# Nanobody substitutions against a Sporomusaceae pyridoxamine 5'-phosphate oxidase family protein

Target, a pyridoxamine 5'-phosphate oxidase family protein from Sporomusaceae (possibly one domain of it): MTVLDPEIVEAVNQFGKIGILATADAKGQPNEAYFGTAGILPDGSFSVALGDSRTLKNLQENPKAAYLVLGEAPVTFATTGWRLYLRVRAIQKDGELLASIREKVAEKAGAAAAAQLQAAVLLDVTEVRTLIDGTV

Starting nanobody, numbered sequentially along the chain: QVQLVESGGGLVQAGGSLRLSCAASGFTDEIYYMAWYRQAPGKEREWVAAIYIVGGPTKYADSVKGRFTISRDNAKNTVYLQMNSLKPEDTAVYYCYVYTKDKYWGQGTQVTVSA

Co-folded model of the target and the binder:
């Protein structure tokens, strides 16, 4: 389990962050989508709530994902951000995690937005890189 | 009502030690981690050390690794910062910090390290 710097946890958990989740199907076809529902749980796990979508289908077929988070917009060469590499631990179509995320989304974005969330995905953070990192 | 009360700051000569304490109370939300930050005159506040509540892992800023130790008393919900081998550049106001779904700051305690 990767222990995250507090700055990274807070960036992922910040309301209004710019966060993009990259996934792929079983054949490696990539997909990217914006996910403001992503968060780091107290145990260090990565969580995201999803509707019925290509992203959810991909995660059911291929457990590897990556999450890009930016601390600010507009983006400049000085913008702080990170890439989190992820592996699916669980996909939960009911239960307390999904209910908790729906509750937070309803509070911040309204009941209609919350109602669209159909699954909570738990992922392990396997690696962290800075937004701009030229290494392999 | 959330309260963070720091103590243990003071004046110490270089090479000396201090132990900071922060008593935390009144939290209704789950705590992710407790931390210490510091701010020297004319500089931005910077992170120093953190202790995660689940599992207890610790992390340190590079500038303090090997010299400072963060620890927690679960029974009292109190976090400590043991500061050894202090240098003049460690002079700052030290702030207790608790992260939940919200961010909570203590009032700060002054640490002054003389040459």
């Amino acid at each position: 389990m990767t222990v995250l710097d507090p700055e990274i946890v807070e960036a992922v958990n910040q309301f209004g962050k710019i966060g993009i989740l990259a996934t792929a199907d079983a054949k490696g076809q990539p997909n990217e989508a914006y996910f403001g529902t992503a968060g780091i749980l107290p145990d260090g796990s990565f969580s995201v709530a999803l509707g019925d979508s290509r992203t959810l289908k991909n995660l059911q077929e291929n457990p590897k994902a990556a999450y890009l988070v930016l601390g600010e917009a507009p983006v400049t060469f000085a913008t702080t951000g990170w890439r989190l590499y992820l592996r699916v631990r669980a996909i939960q179509k009911d239960g307390e995690l999904l209910a908790s995320i729906r509750e937070k989304v309803a509070e911040k974005a309204g009941a209609a937005a919350a109602a669209q969330l159909q699954a909570a995905v738990l992922l392990d953070v396997t690696e962290v890189r800075t937004l701009i990192d030229g290494t392999v | 009502q959330v309260q963070l009360v720091e103590s243990g700051g003071g004046l110490v000569q270089a090479g000396g030690s201090l132990r900071l304490s922060c008593a935390a109370s009144g939290f209704t939300d789950e705590i992710y981690y407790m931390a210490w930050y510091r701010q020297a005159p004319g500089k931005e506040r910077e992170w120093v050390a953190a202790i995660y509540i689940v599992g207890g892992p610790t992390k340190y800023a590079d500038s303090v690794k090997g010299r400072f130790t963060i620890s927690r008393d679960n029974a009292k919900n109190t976090v400590y910062l043991q500061m050894n081998s202090l240098k003049p550049e460690d002079t700052a106001v030290y702030y207790c910090y608790v992260y939940t779904k919200d961010k909570y700051w203590g009032q700060g305690t002054q640490v002054t390290v003389s040459a």

All structures and binding outcomes here come from computational prediction, not from measurement.

## CDR2 at the target's N-terminus

Round 1 makes Lys59Ser in the starting nanobody, which is the initial template. Lys59 lies along target residues Val3 to Asp5, with a hydrogen bond to the Val3 backbone and a salt bridge to Asp5. By the model, the variant is less likely to bind. It has no reliable docked position, plausibly because serine lacks both the reach and the charge to pair with Asp5.

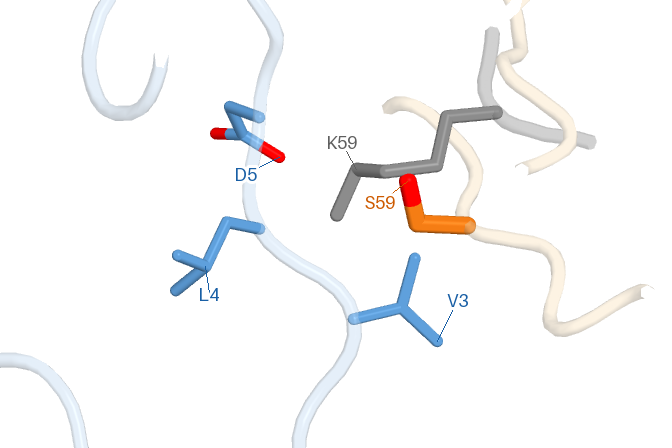
Lys59Ser beside target Val3, Leu4 and Asp5, with the old side chain gray, the new one orange and target residues blue. Only one of the repeated predictions is pictured each time, with dashes for its possible hydrogen bonds; the text goes by what most predictions agree on, which may be fewer bonds.

## Tyrosines across the three loops

Round 2 combines Tyr32Asp, Ala50Val, Tyr52Arg and Tyr99Leu. On the target, Tyr32 rests against Leu41 and Pro42, and Ala50 against Pro6. Tyr52 covers Val3 and Val9 and hydrogen-bonds to the Leu4 backbone, while Tyr99 touches Glu10 and hydrogen-bonds to Asn13. The predicted chance of binding falls, and the placement is uncertain. New charges against largely nonpolar surface may be costly, though no single substitution can be blamed.

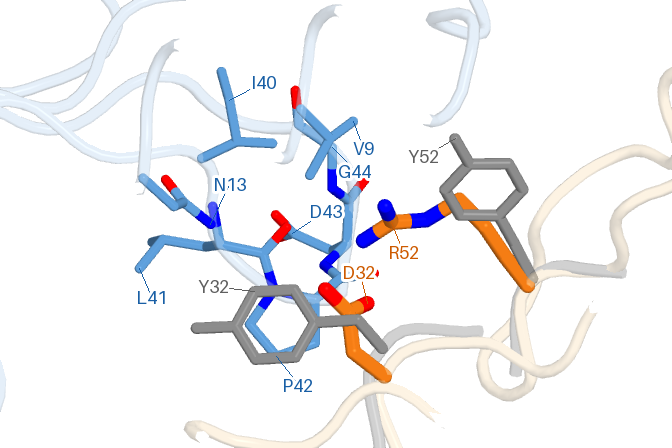
Tyr52Arg and Tyr32Asp, overlaid on the template's pose, near target Val9, Asn13 and Ile40 to Gly44.

Round 3 introduces Pro57Ser, Tyr97Arg and Tyr99Gly. Pro57 touches target Val3, Tyr97 hydrogen-bonds to target Glu10, and Tyr99 meets Glu10 and Asn13. This variant is also judged less likely to bind, with no dependable pose. Arginine could in principle pair with Glu10, but any benefit may be outweighed by removing two rings from the target's helix.

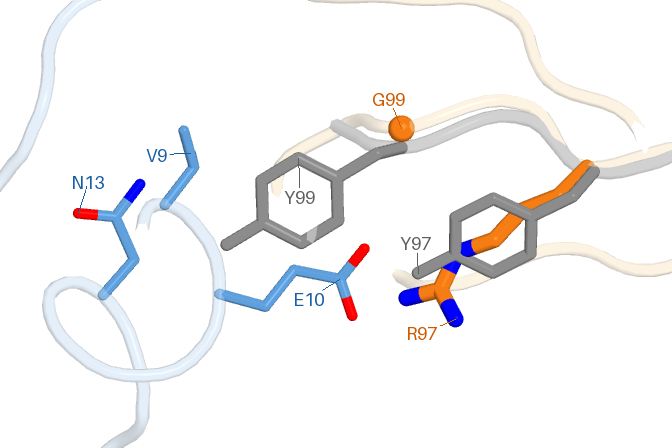
Tyr97Arg and Tyr99Gly, overlaid on the template's pose, with target Val9, Glu10 and Asn13.

Round 4 tests Tyr32Phe, Pro57Thr and Tyr97Ser, replacing residues that contact target Leu41 and Pro42, Val3, and Glu10, respectively. The model rates binding as less likely and cannot settle on a complex. Serine is probably too short to reach Glu10 as Tyr97 does, although the other substitutions may contribute.

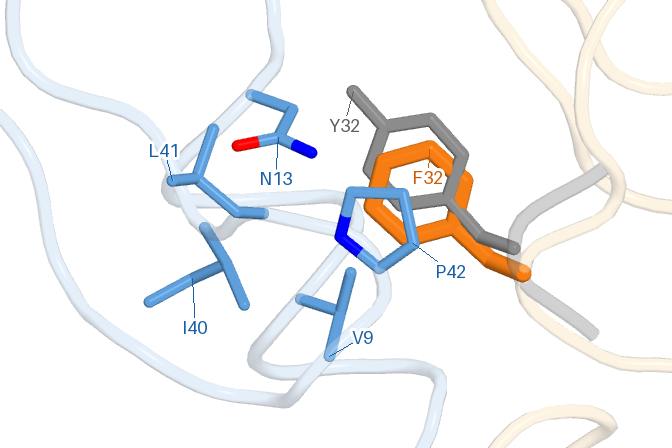
Tyr32Phe with target Val9, Asn13, Ile40, Leu41 and Pro42.

Round 5 makes Tyr32Val alone, exchanging the CDR1 ring that lies on target Leu41 and Pro42 for a small branched side chain. The variant is far more likely to bind, by the model, and becomes the template. Val32 only grazes target Val9, Asn13 and Ile40 to Pro42, but CDR2 gains contacts. Tyr52 now reaches target Pro42 and Gly44, and binder Ile53 forms a backbone-to-backbone hydrogen bond with Pro42. In exchange, Tyr99 loses its hydrogen bond to target Asn13, and packing loosens between Lys59 and target Asp5 and between Tyr97 and target Glu10. The bulky ring may have been holding CDR2 away from the Pro42 loop.

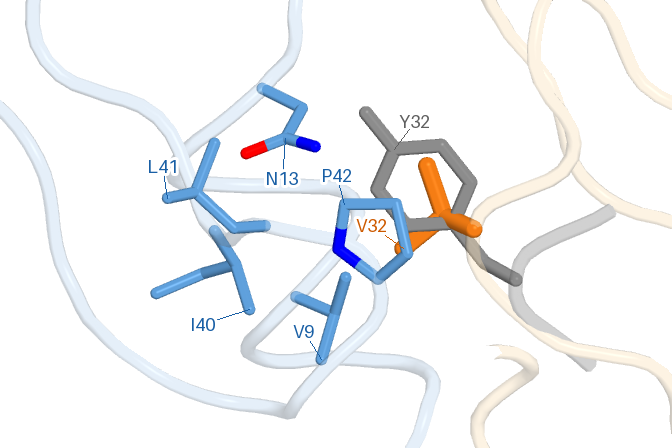
Tyr32Val with target Val9, Asn13, Ile40, Leu41 and Pro42.

## CDR2 and its neighbors between target Val3 and Pro42

Round 6 applies Glu30Leu, Ile31Val and Tyr52Arg to the Val32 template. Glu30 rests on target Pro42 and Ile31 brushes it, while Tyr52 spans target Val3, Val9, Pro42 and Gly44. Predicted binding becomes far less likely, and no trustworthy complex emerges. Arginine in this mostly nonpolar site is a reasonable suspect, as in round 2, but it is not tested alone.

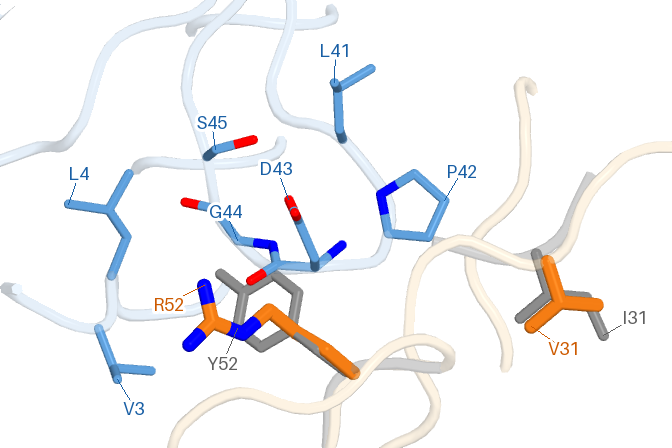
Tyr52Arg and Ile31Val, overlaid on the template's pose, near target Val3, Leu4 and Leu41 to Ser45.

Round 7 makes only Tyr52Phe, removing the hydroxyl from a residue that hydrogen-bonds to the backbone of target Leu4. The model finds the variant far less likely to bind and cannot place it reliably. The lost bond may matter in this particular template, but the result does not establish a general need for the hydroxyl.

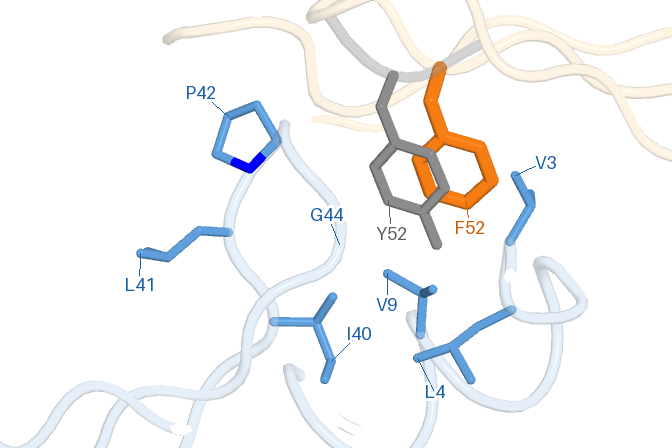
Tyr52Phe with target Val3, Leu4, Val9, Pro42 and Gly44.

Round 8 tests Thr58Arg, at a position that makes only glancing contact with target Val3. The computed likelihood of binding drops sharply, and the pose is uncertain. So slight a contact does not explain the result.

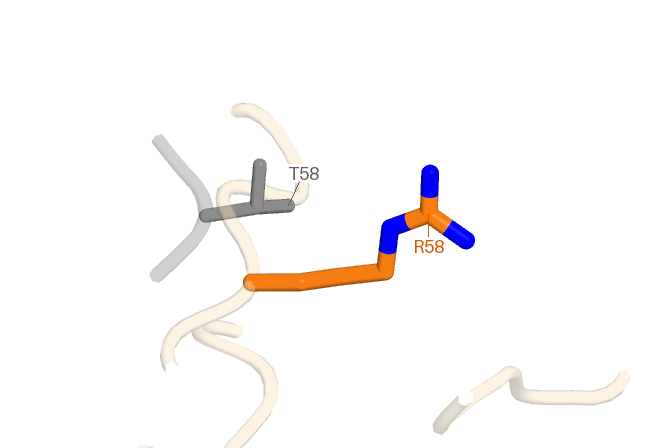
Thr58Arg, with no target residue close enough to be drawn.

Round 9 makes Pro57Thr, replacing the ring that sits against target Val3. This variant, too, is predicted to be far less likely to bind, and its docking is unresolved. Proline restricts the backbone, so it may help shape CDR2 as well as supplying a nonpolar contact.

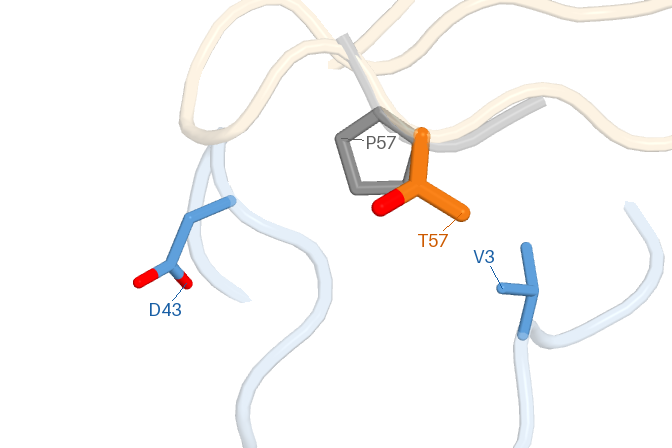
Pro57Thr, overlaid on the template's pose, with target Val3 and Asp43.

Round 10 combines Glu30Leu, Ile31Asn, Tyr52Phe and Lys59Trp. The first two positions border target Pro42, Tyr52 bonds to the target's Leu4 backbone, and Lys59 binds target Val3 and Asp5. By the model, binding is far less likely, with no convincing pose. Tryptophan, like serine in round 1, cannot form the Asp5 salt bridge, though Tyr52Phe alone already gives a large drop in this template.

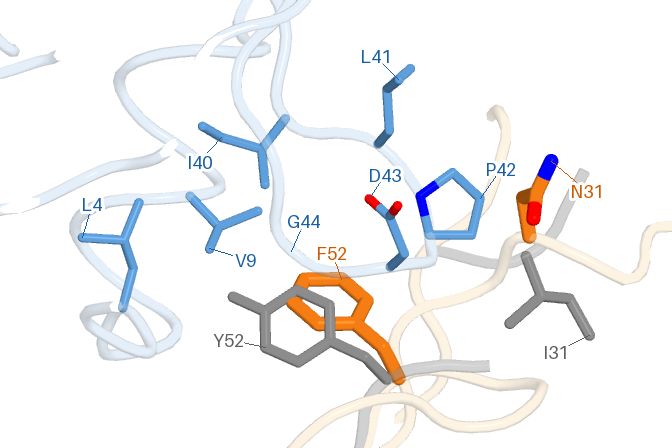
Tyr52Phe and Ile31Asn, overlaid on the template's pose, near target Leu4, Val9 and Ile40 to Gly44.

Round 11 brings together Ile31Leu, Tyr52Asn and Tyr99Leu. Ile31 skims target Pro42, Tyr52 lies between target Val3 and Pro42, and Tyr99 covers target Val9, Glu10 and Asn13. The modelled chance of binding is much lower, and the variant has no well-defined placement. Smaller side chains at 52 and 99 probably leave surface uncovered that the rings had filled.

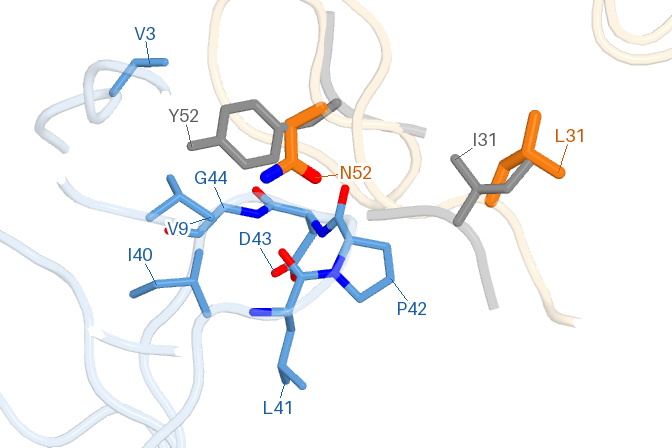
Tyr52Asn and Ile31Leu, overlaid on the template's pose, near target Val3, Val9 and Ile40 to Gly44.

## CDR1 and the partners of target Glu10

Round 12 introduces Glu30Val, Val32Tyr, Tyr52Leu and Tyr97Gln. The first three replace residues around target Pro42, and the fourth replaces a hydrogen-bond partner of target Glu10. The variant is far less likely to bind in the prediction, which yields no reliable pose. Restoring Tyr32 reverses the gainful substitution of round 5 and may account for part of the loss.

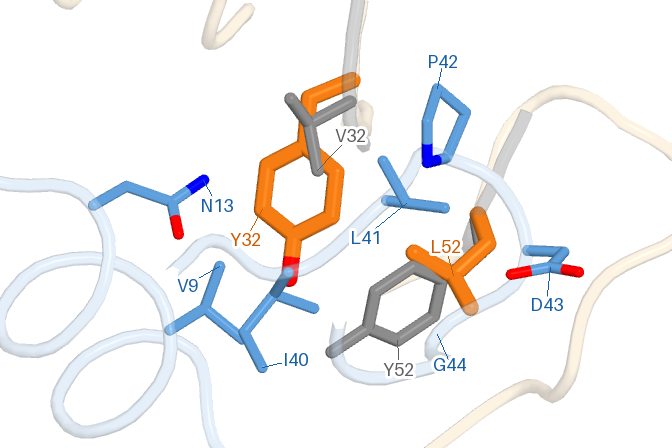
Tyr52Leu and Val32Tyr, overlaid on the template's pose, near target Val9, Asn13 and Ile40 to Gly44.

Round 13 makes Glu30Thr, Val32Tyr and Lys103Ser. Glu30 and Val32 lie beside target Pro42, and Lys103 forms a salt bridge with target Glu10. The model again makes binding far less likely. Thr30 keeps the Pro42 contact and Tyr32 returns to target Leu41 and Pro42, but Ser103 scarcely reaches Glu10. Tyr33 gains a hydrogen bond to the target's Pro6 backbone, and Tyr97 packs against Glu10 again. The CDR2 contacts with Pro42 and Gly44 gained in round 5 disappear, which supports the idea that Tyr32 obstructs them. The missing salt bridge may add to the cost.

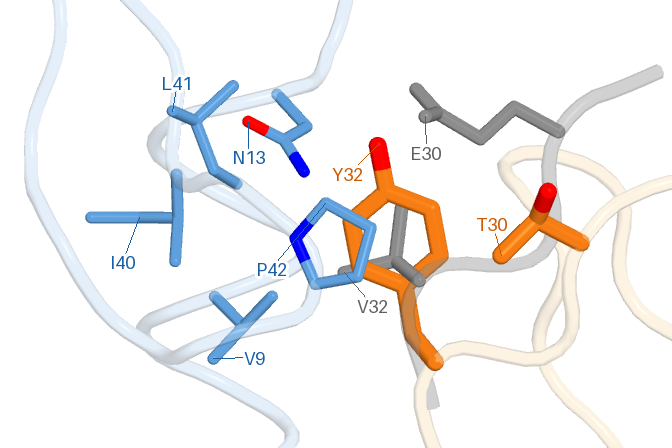
Val32Tyr and Glu30Thr with target Val9, Asn13, Ile40, Leu41 and Pro42.

Round 14 tests Tyr52Phe, Tyr97Phe and Lys103Leu. Tyr52 hydrogen-bonds to target Leu4, and the other two make polar contacts with target Glu10. The predicted likelihood of binding falls steeply, leaving the pose in doubt. Nonpolar replacements would deprive the Glu10 carboxylate of partners, but their effect cannot be separated from that of Tyr52Phe.

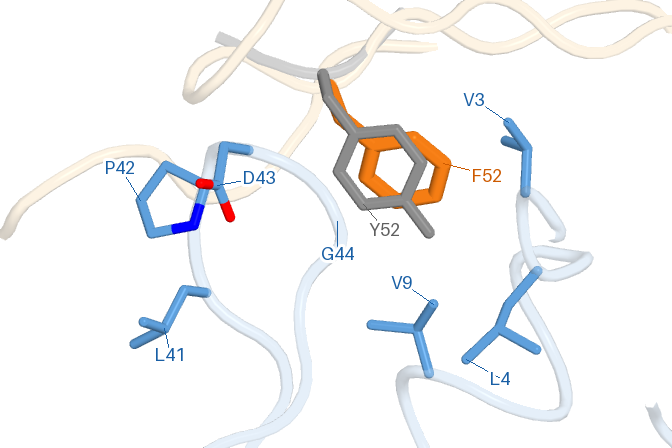
Tyr52Phe, overlaid on the template's pose, with target Val3, Leu4, Val9 and Leu41 to Gly44.

## The nonpolar surface around target Val3, Pro6 and Val9

Round 15 combines Ile31Val, Tyr52Leu, Pro57Phe and Tyr99Asn. On the target, Ile31 is near Pro42, Tyr52 and Pro57 share Val3, and Tyr99 lies along the helix from Val9 to Asn13. The variant is rated far less likely to bind and cannot be docked with confidence. Losing the proline and both aromatic contacts could each contribute.

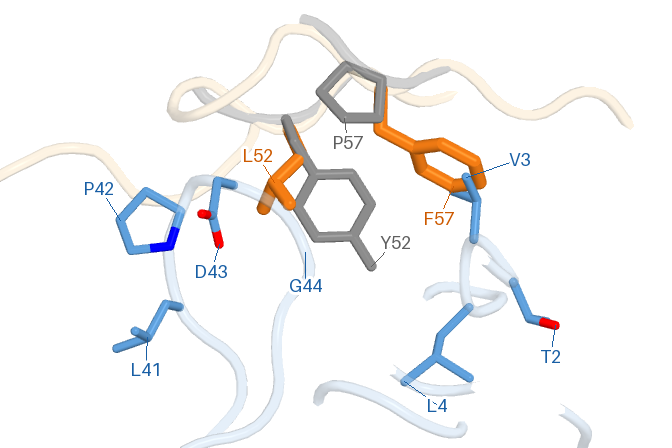
Tyr52Leu and Pro57Phe, overlaid on the template's pose, near target Thr2 to Leu4 and Leu41 to Gly44.

Round 16 applies Tyr33Phe, Tyr52Phe and Thr58Arg, still on the round 5 template. Tyr33 covers target Pro6 and Val9 and hydrogen-bonds to Glu10, Tyr52 bonds to the target's Leu4 backbone, and Thr58 just reaches target Val3. By the model this variant is more likely to bind, and all three substitutions pass into the template. Both phenylalanines keep the existing packing without the hydrogen bonds, Phe52 adds target Asp43, and Arg58 remains peripheral. Tyr52Phe and Thr58Arg were each strongly unfavorable alone, so their effects depend on context. Perhaps the two rings settle better together without their hydroxyls, but the contacts do not explain the reversal, and Tyr33Phe is not tested alone.

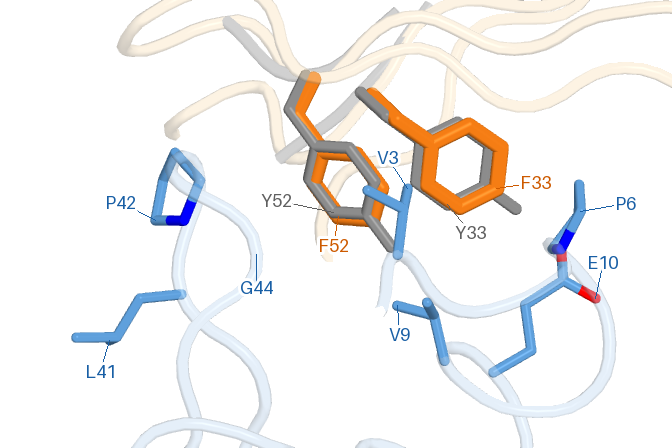
Tyr52Phe and Tyr33Phe with target Val3, Pro6, Val9, Glu10, Pro42 and Gly44.

Round 17 makes Ile31Val, Ala50Leu, Arg58Phe and Lys101Gly. Ala50 touches target Pro6, Ile31 and Arg58 graze target Pro42 and Val3, respectively, and Lys101 has no stable target contact. The predicted chance of binding rises, and the variant becomes the template. Leu50 reaches target Asp5 as well as Pro6, Val31 and Phe58 stay marginal, and Gly101 makes no steady contact. Lys103 now also packs against target Glu10, while Pro57 leaves target Val3. Leucine may fill space that alanine left open, though the gain belongs to the four substitutions together.

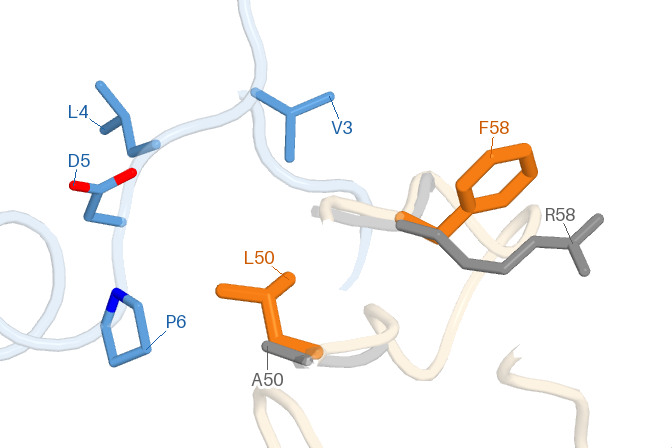
Ala50Leu and Arg58Phe with target Val3, Leu4, Asp5 and Pro6.

## The interface as a whole

The round 17 design is the best overall. It is predicted to be far more likely to bind than the start, with a confidently modelled interface. It carries Ile31Val, Tyr32Val, Tyr33Phe, Ala50Leu, Tyr52Phe, Thr58Phe and Lys101Gly.

Final nanobody: QVQLVESGGGLVQAGGSLRLSCAASGFTDEVVFMAWYRQAPGKEREWVALIFIVGGPFKYADSVKGRFTISRDNAKNTVYLQMNSLKPEDTAVYYCYVYTGDKYWGQGTQVTVSA

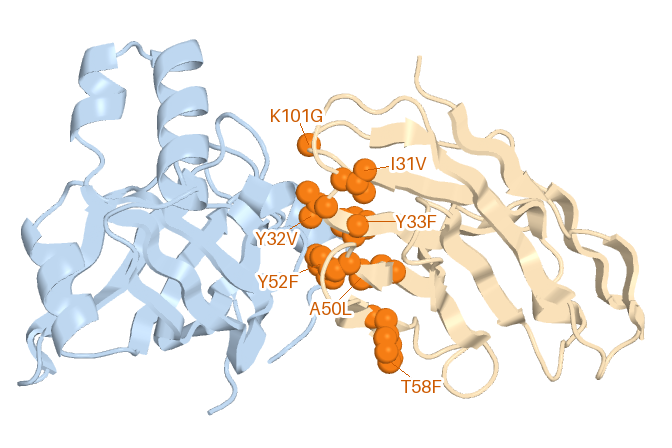
The final complex, with the target pale blue, the binder pale orange and side chains that differ from the start as orange spheres.

The predictions favor a nonpolar center on this target. Binder Phe33, Tyr37, Trp47 and Leu50 surround target Pro6, while Phe52 spans Val3, Val9, Ile40 and the stretch from Pro42 to Gly44. Position 52 appears to need an aromatic ring, with phenylalanine favored only once Tyr33Phe and Thr58Arg accompany it. The clearest single gain comes from a small valine at 32, which seems to let the backbone of binder Ile53 and Val54 hydrogen-bond with target Pro42.

Around that center, the predictions favor polar partners for the target's acidic residues: Lys59 for Asp5, and Tyr97 and Lys103 for Glu10. They also favor keeping Tyr99 along the target's helix and Pro57 in CDR2, where it ends up against target Met1. The features to avoid are a bulky ring at 32, a nonaromatic residue at 52 or 99, replacement of Pro57, and loss of either salt bridge. The evidence for 97, 99, 103 and the nonaromatic residues at 52 comes only from combined substitutions and is less certain.